Side-chain changes in a minibinder against a Fagaceae DUF4283 domain-containing protein

The binder covers a surface formed by the target's C-terminal strand, a neighbouring strand segment, and the loops and helices beside them. The target is a DUF4283 domain-containing protein from Fagaceae, possibly a single domain of it, and the binder has 82 residues.

Target sequence: MEKNSLVNTGLVGKLLSDRVINKNVIKAIILKAWRTSKSVQIVDLKENIFFFKFACEGDKKRILELGPWNIEGFPLILKRWHQNLSIEDMDFSSIPIWI

Starting binder sequence: DRVTINYEDLRRGPVDVVFRARILGQDIDFRARARLLPNGAIEFDAEVIDPEESGIDRVIFEQEQTPGGPIRLRATEIEPRN

In silico complex, binder last:
Amino acid sequence: MEKNSLVNTGLVGKLLSDRVINKNVIKAIILKAWRTSKSVQIVDLKENIFFFKFACEGDKKRILELGPWNIEGFPLILKRWHQNLSIEDMDFSSIPIWI
Amino acid sequence: DRVTINYEDLRRGPVDVVFRARILGQDIDFRARARLLPNGAIEFDAEVIDPEESGIDRVIFEQEQTPGGPIRLRATEIEPRN
């Protein structure tokens, strides 16, 4: 059995908002829009930065691949979390856009 | 295909990007001016880099208005060459 498998099943997300948005509104929109097969736990990290804990790898992979997401008119940028990364060193300024 | 933009640069003003996209069954290389519209949506005003044989001169790509959904750009205007 993998130890702490849920620790490796997560994404860090940053909402690139230039205005204050209620975090409970953000979370509600995300949970409604993502339609994951299992529940997603959302942990507040910093202003506009969240950790998303997925119960299965399939949900995580789909949500990451389909991103970025439009939340209240602003992009939510998602990145894989790794034990060796500092949140402060993650670069959210570049956004990949599907055409 | 995906194209990567620095969002802070885009917020400050138009940004030039190059990318490849499939239009009417053809893979075409574009040079576009990317900008934020007043409503916050992303727009690419794109010209074909390599002339000819495509039959297409210019394409406008706009962000789909899908609240809560994934961010996607789609062709909304296609200007034929001639």

All structures and outcomes described here are computed predictions, not measurements. Each trial alters the working design, the best binder so far, and is compared with it. Residues belong to the binder unless assigned to the target.

In trial 1, p.Asp1Leu with p.Ile5His is a large predicted loss for binding. Asp1 and Ile5 form backbone hydrogen bonds with target Ile99 and Ile95, pairing the binder's first strand with the target's last, and Ile5 also rests against target Ile97. The variant cannot be placed reliably on the target. Polar histidine may suit this hydrophobic spot poorly, but neither change is tested alone, and both are dropped.

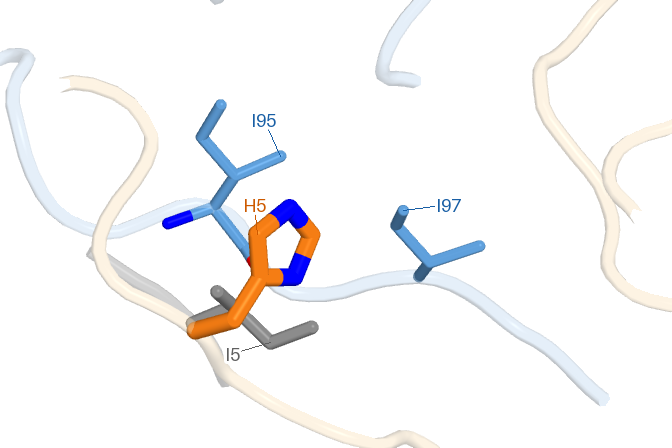
The p.Ile5His site beside target Ile95 and Ile97, with the old side chain in gray, the new one in orange and target residues in blue. Throughout, dashed lines are the polar contacts of just the one model drawn; the text counts only contacts that most of the models share.

In trial 2, p.Arg11Asn with p.Leu73Glu is predicted to be neutral for binding. Helix position 11 loses its hydrogen bond to the backbone of target Leu16. Strand residue Glu73 keeps the backbone bond to target Trp98 and contact with target Ile99, but leaves target Ile97. Phe44 now reaches that isoleucine, perhaps compensating. The working design is unchanged.

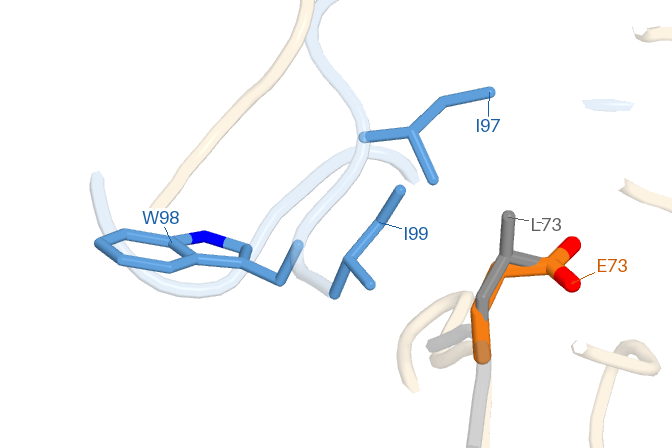
The p.Leu73Glu site with target Ile97, Trp98 and Ile99.

In trial 3, predicted binding under p.Pro67Glu is improved. The loop proline only grazes target Asn70, whereas glutamate lies against target Ile29 and Ile71 and hydrogen-bonds to the backbone of target Glu72. Thr66 also gains a backbone bond to target Asn70. These additions apparently outweigh the nearby negative charge of target Glu72 and the lost contact between Leu73 and target Ile99. The change is carried forward.

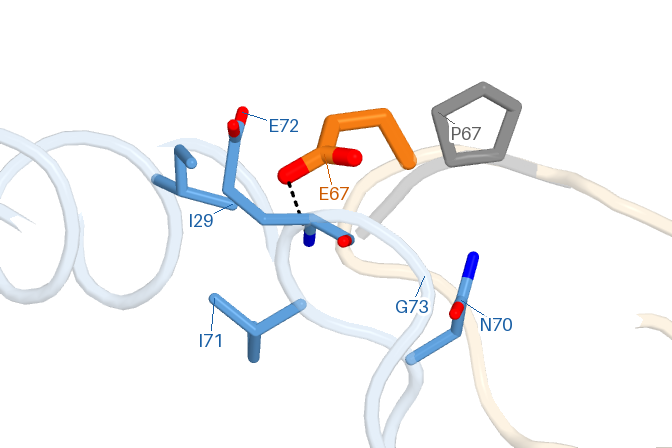
The p.Pro67Glu site with target Ile29, Asn70, Ile71 and Glu72.

In trial 4, the variant carrying p.Tyr7Arg and p.Glu67Leu is expected to bind far less avidly than the working design. In the helix, arginine gains a salt bridge to target Asp18 and a bond to the backbone of target Leu16, but loses tyrosine's contact with target Pro75. Leu67 gives up glutamate's packing and hydrogen bond, and Ile5 leaves target Ile97. The new polar contacts seem insufficient to offset these losses, and the variant is discarded.

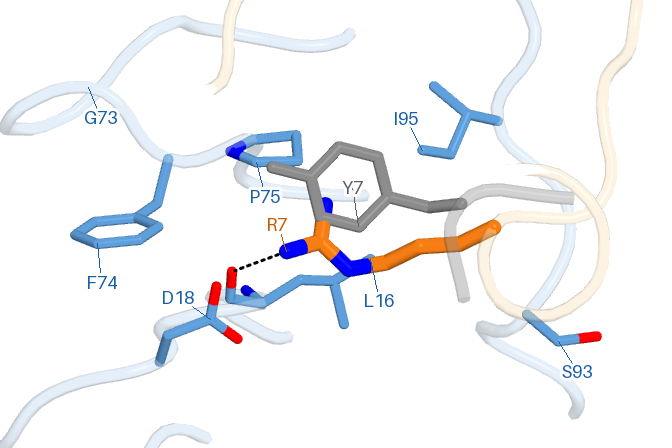
The p.Tyr7Arg site with target Leu16, Asp18, Pro75, Ser93 and Ile95.

In trial 5, the variant with p.Asp1Ile and p.Pro70Lys is predicted to bind much more weakly. Pro70 sits against target Trp69, and its ring may hold the binder loop in shape, which flexible lysine would do less well. No dependable arrangement of the complex emerges, as in the earlier trial with a hydrophobic residue at position 1, so either change could be responsible. Neither is kept.

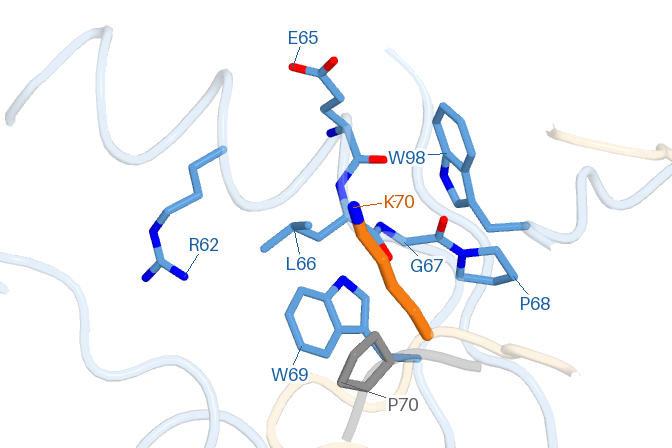
The p.Pro70Lys variant laid onto the earlier design's pose, near target Leu66, Pro68, Trp69 and Trp98.

In trial 6, p.Asp1Tyr with p.Glu67Asp is a predicted loss for binding. Tyr1 preserves the backbone bond to target Ile99. Asp67 retains the contact with target Ile29 and the bond to target Glu72, but no longer reaches target Ile71. The shorter side chain may keep the charge repulsion while supplying less packing, although tyrosine could also contribute. The working design stands.

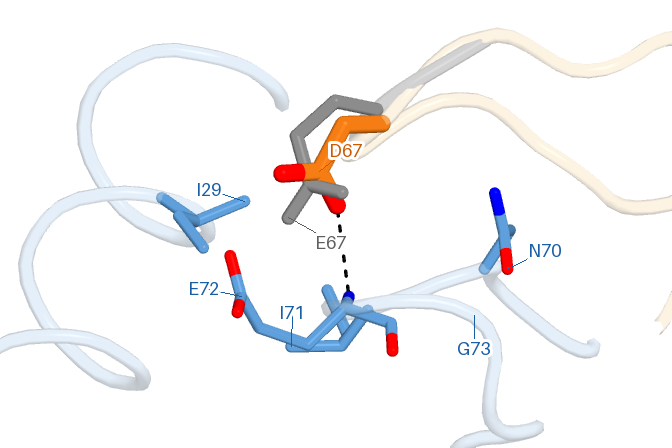
The p.Glu67Asp site with target Ile29, Ile71 and Glu72.

In trial 7, p.Val3Leu with p.Arg72His is predicted to be detrimental to binding. Leu3 makes the same contacts as valine, with target Ile97 and Ile99. In the loop, His72 still lies against target Trp98 but lacks arginine's hydrogen bond to the backbone of target Leu66. That missing bond is a plausible cause, and both changes are set aside.

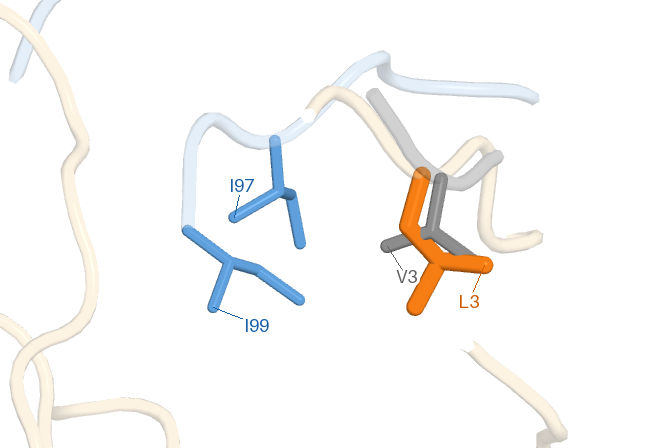
The p.Val3Leu site with target Ile97 and Ile99.

In trial 8, computed binding under p.Asp1Asn with p.Gly40Arg is improved. Asn1 removes a negative charge and keeps the backbone bond to target Ile99. Strand residue Gly40 has no lasting contact, whereas arginine reaches target Phe74 and forms a salt bridge with target Asp18, despite the like charge of target Arg19 nearby. The wider interface may explain the gain, though the two effects are not separated. Both changes enter the working design.

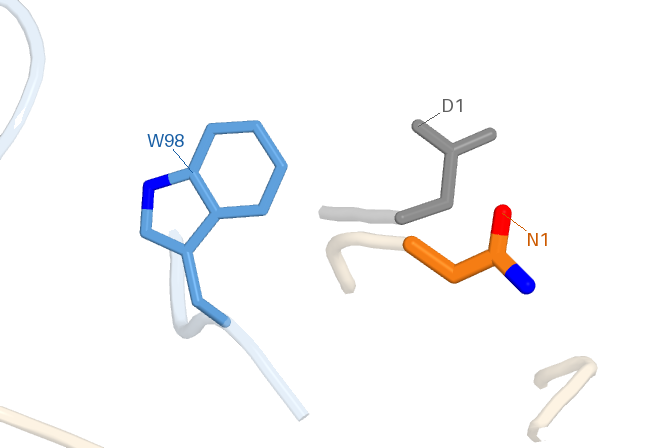
The p.Asp1Asn site with target Trp98.

In trial 9, the variant carrying p.Phe44Leu and p.Thr66Ile is predicted to bind more avidly. Strand residue Leu44 largely withdraws from target Ile99, and Ile66 keeps threonine's backbone bond to target Asn70. Elsewhere, Asn6 and Glu8 meet target Ser93 and binder Ile71 meets target Ile97, while Val3 and Ile5 lose side-chain contacts. This mixed rearrangement offers no clear explanation. Both changes are retained.

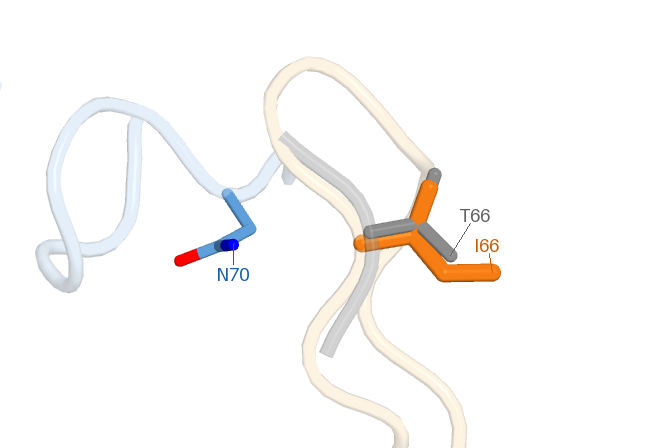
The p.Thr66Ile site with target Asn70.

In trial 10, the variant with p.Arg2Gln and p.Val3Tyr is predicted to bind much less strongly. Gln2 loses arginine's salt bridge to target Glu65 and trades contact with target Ile97 for target Pro96. Tyr3 reaches target Ile99, but binder Ile71 and Leu73 lose contacts with the same strand. Lost charge or crowding by the ring could be responsible, and the pair is rejected.

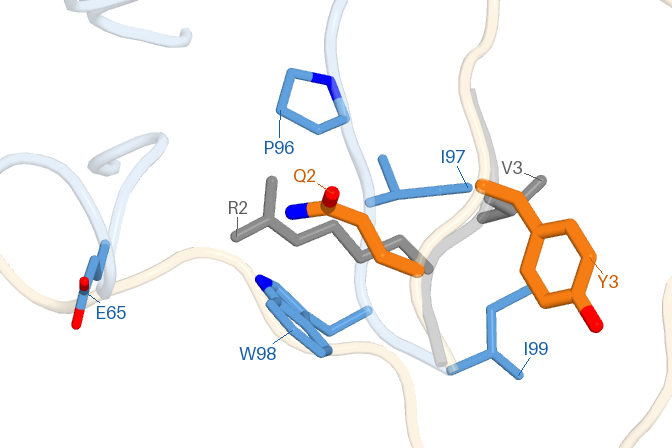
The p.Arg2Gln and p.Val3Tyr sites with target Glu65 and Pro96 to Ile99.

In trial 11, p.Gln65His with p.Leu73Val is a predicted loss for binding. Loop position 65 remains marginal, and Val73 keeps leucine's contacts with target Ile97, Trp98 and Ile99. Asn6 and Glu8 leave target Ser93, but other contacts are gained, so the cause is unclear. Neither change is adopted.

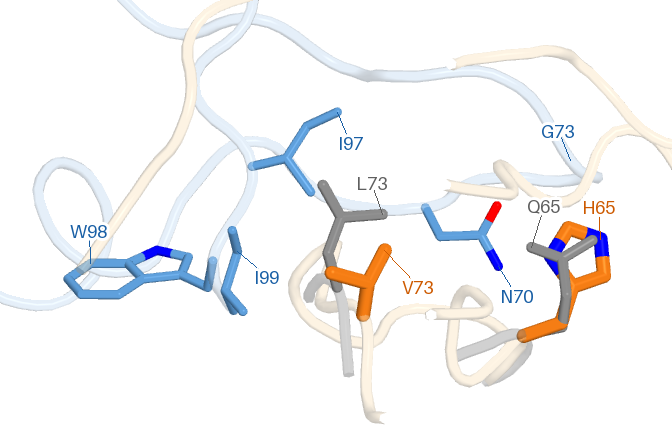
The p.Gln65His and p.Leu73Val sites with target Asn70, Gly73 and Ile97 to Ile99.

In trial 12, p.Val3Met with p.Glu8Asp is predicted to be neutral for binding. Methionine keeps the backbone bond to target Ile97 and extends to target Ile99, while the shorter Asp8 in the helix only brushes target Ser93. Small gains and losses along the target strand may cancel. The working design remains as it is.

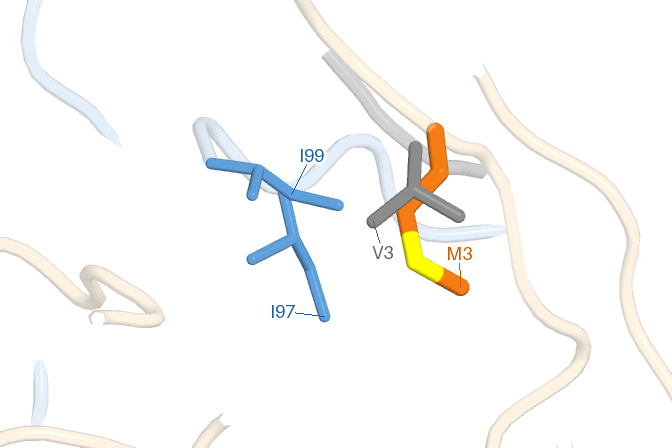
The p.Val3Met site with target Ile97 and Ile99.

In trial 13, predicted binding under p.Glu8Ser with p.Phe61Val is severely impaired. Ser8 mostly loses contact with target Ser93, but so does Asp8 in the preceding trial, without evident cost. Suspicion therefore falls on strand residue Val61, which still touches target Ile99 but may be too small to fill the space around it. The variant is discarded.

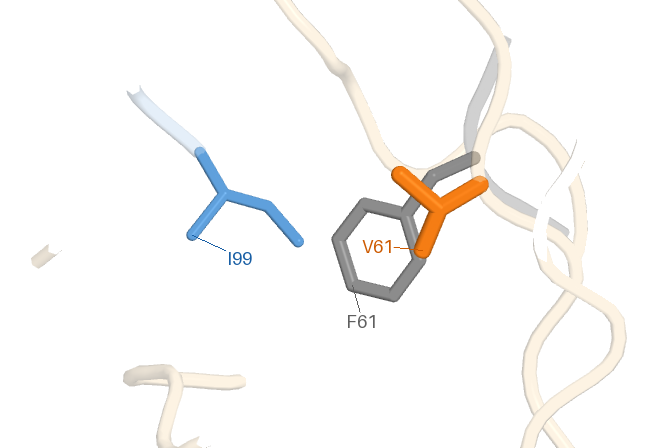
The p.Phe61Val site with target Ile99.

In trial 14, the variant carrying p.Arg2Gln and p.Pro70His is expected to bind far less avidly. Gln2 stays against target Ile97 and Trp98 without the salt bridge to target Glu65. His70 keeps proline's contact with target Trp69 and adds target Leu66. Both positions also change in earlier large losses, always with a partner, so blame cannot be assigned. Neither change is kept.

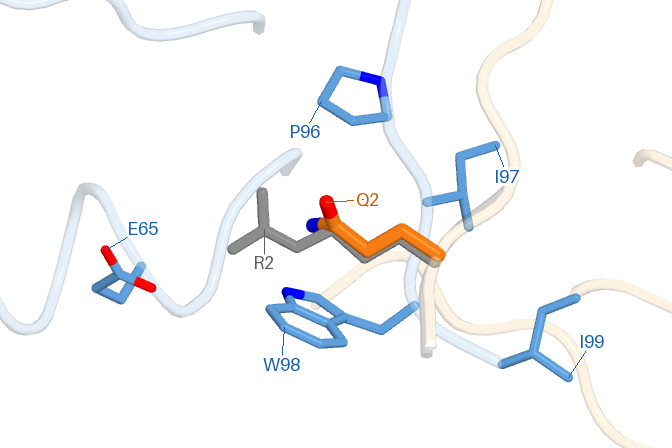
The p.Arg2Gln site with target Glu65, Ile97 and Trp98.

In trial 15, the p.Gln65Phe variant is predicted to bind as strongly as the working design. Glutamine scarcely reaches target Asn70, whereas the ring lies against target Asn70 and Gly73. A polar side chain and a glycine probably offer little hydrophobic surface to bury. The change is not carried forward.

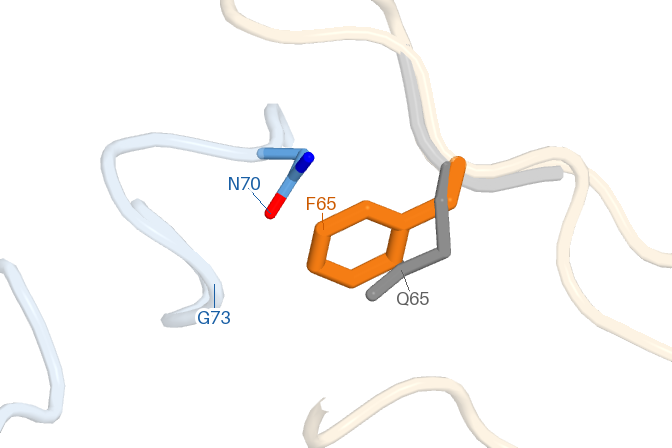
The p.Gln65Phe site with target Asn70 and Gly73.

In trial 16, p.Arg2Lys with p.Phe61Leu is binding-neutral in the prediction. Lys2 keeps the contacts with target Ile97 and Trp98 but forms no salt bridge, suggesting that positive charge or length matters more than the bridge itself. Leu61 still meets target Ile99 and may supply bulk that valine lacks. The working design is unchanged.

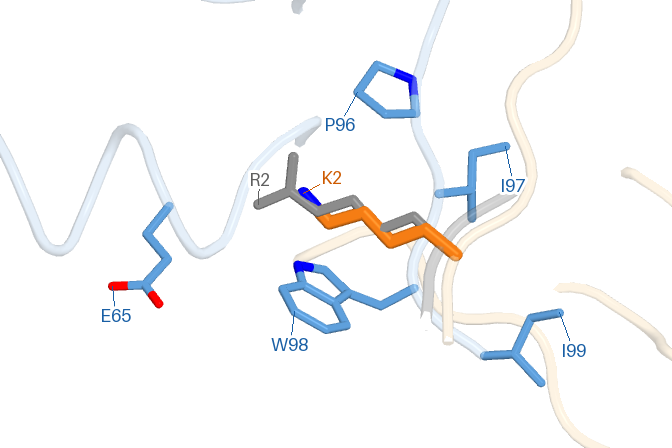
The p.Arg2Lys site with target Glu65, Ile97 and Trp98.

In trial 17, p.Glu67Val with p.Gly68Leu is predicted to be detrimental to binding. Val67 loses glutamate's packing and hydrogen bond. Leu68 takes over the contacts with target Ile29 and Ile71 and adds target Ala33, but forfeits glycine's backbone bond to target Asn70. Hydrophobic contact apparently does not replace this loop's hydrogen bonds, and both changes are dropped.

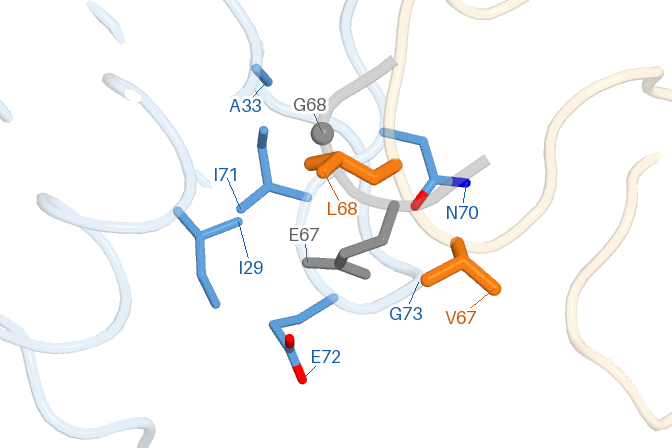
The p.Glu67Val and p.Gly68Leu sites with target Ile29, Ala33, Asn70, Ile71 and Glu72.

The best design overall comes from trial 9 and carries p.Asp1Asn, p.Gly40Arg, p.Phe44Leu, p.Thr66Ile and p.Pro67Glu. It is predicted to bind far better than the starting design, through a confidently modelled interface.

Final binder sequence: NRVTINYEDLRRGPVDVVFRARILGQDIDFRARARLLPNRAIELDAEVIDPEESGIDRVIFEQEQIEGGPIRLRATEIEPRN

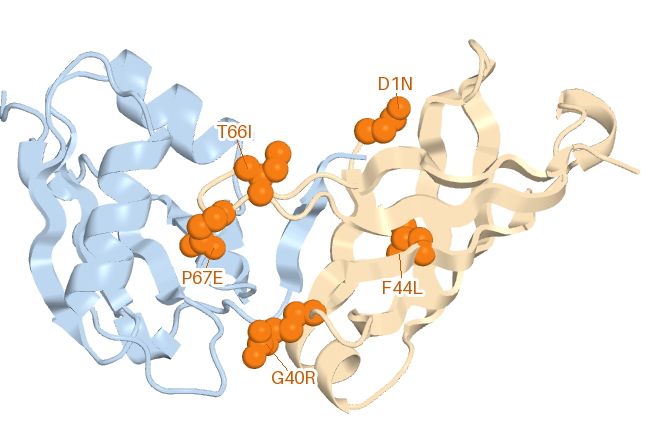
The final complex, with the target in pale blue, the binder in pale orange and side chains that differ from the start as orange spheres.

The predictions favor a binder that holds the target's C-terminal strand through backbone bonds from positions 1, 3, 5, 7 and 73. They favor a long, positive side chain at position 2 near target Glu65, tyrosine at 7 against target Leu16, Pro75 and Ile95, and phenylalanine or leucine at 61 beside target Ile99. In the binder loop, Glu67 has the clearest support, combining reach with a hydrogen bond, while Gly68, Gly69, Pro70, Ile71 and Arg72 grip target residues 66 to 70. Asn1 and Arg40 are favored as a pair, as are Leu44 and Ile66. Arg40 lies against target Gly73 and Phe74 in the final model, without its earlier salt bridge.

The predictions disfavor hydrophobic residues at position 1, glutamine at 2, histidine at 5, valine at 61, and the replacements tried for Tyr7, Glu67, Gly68, Pro70 and Arg72. These cautions all rest on paired changes, so each is an inference.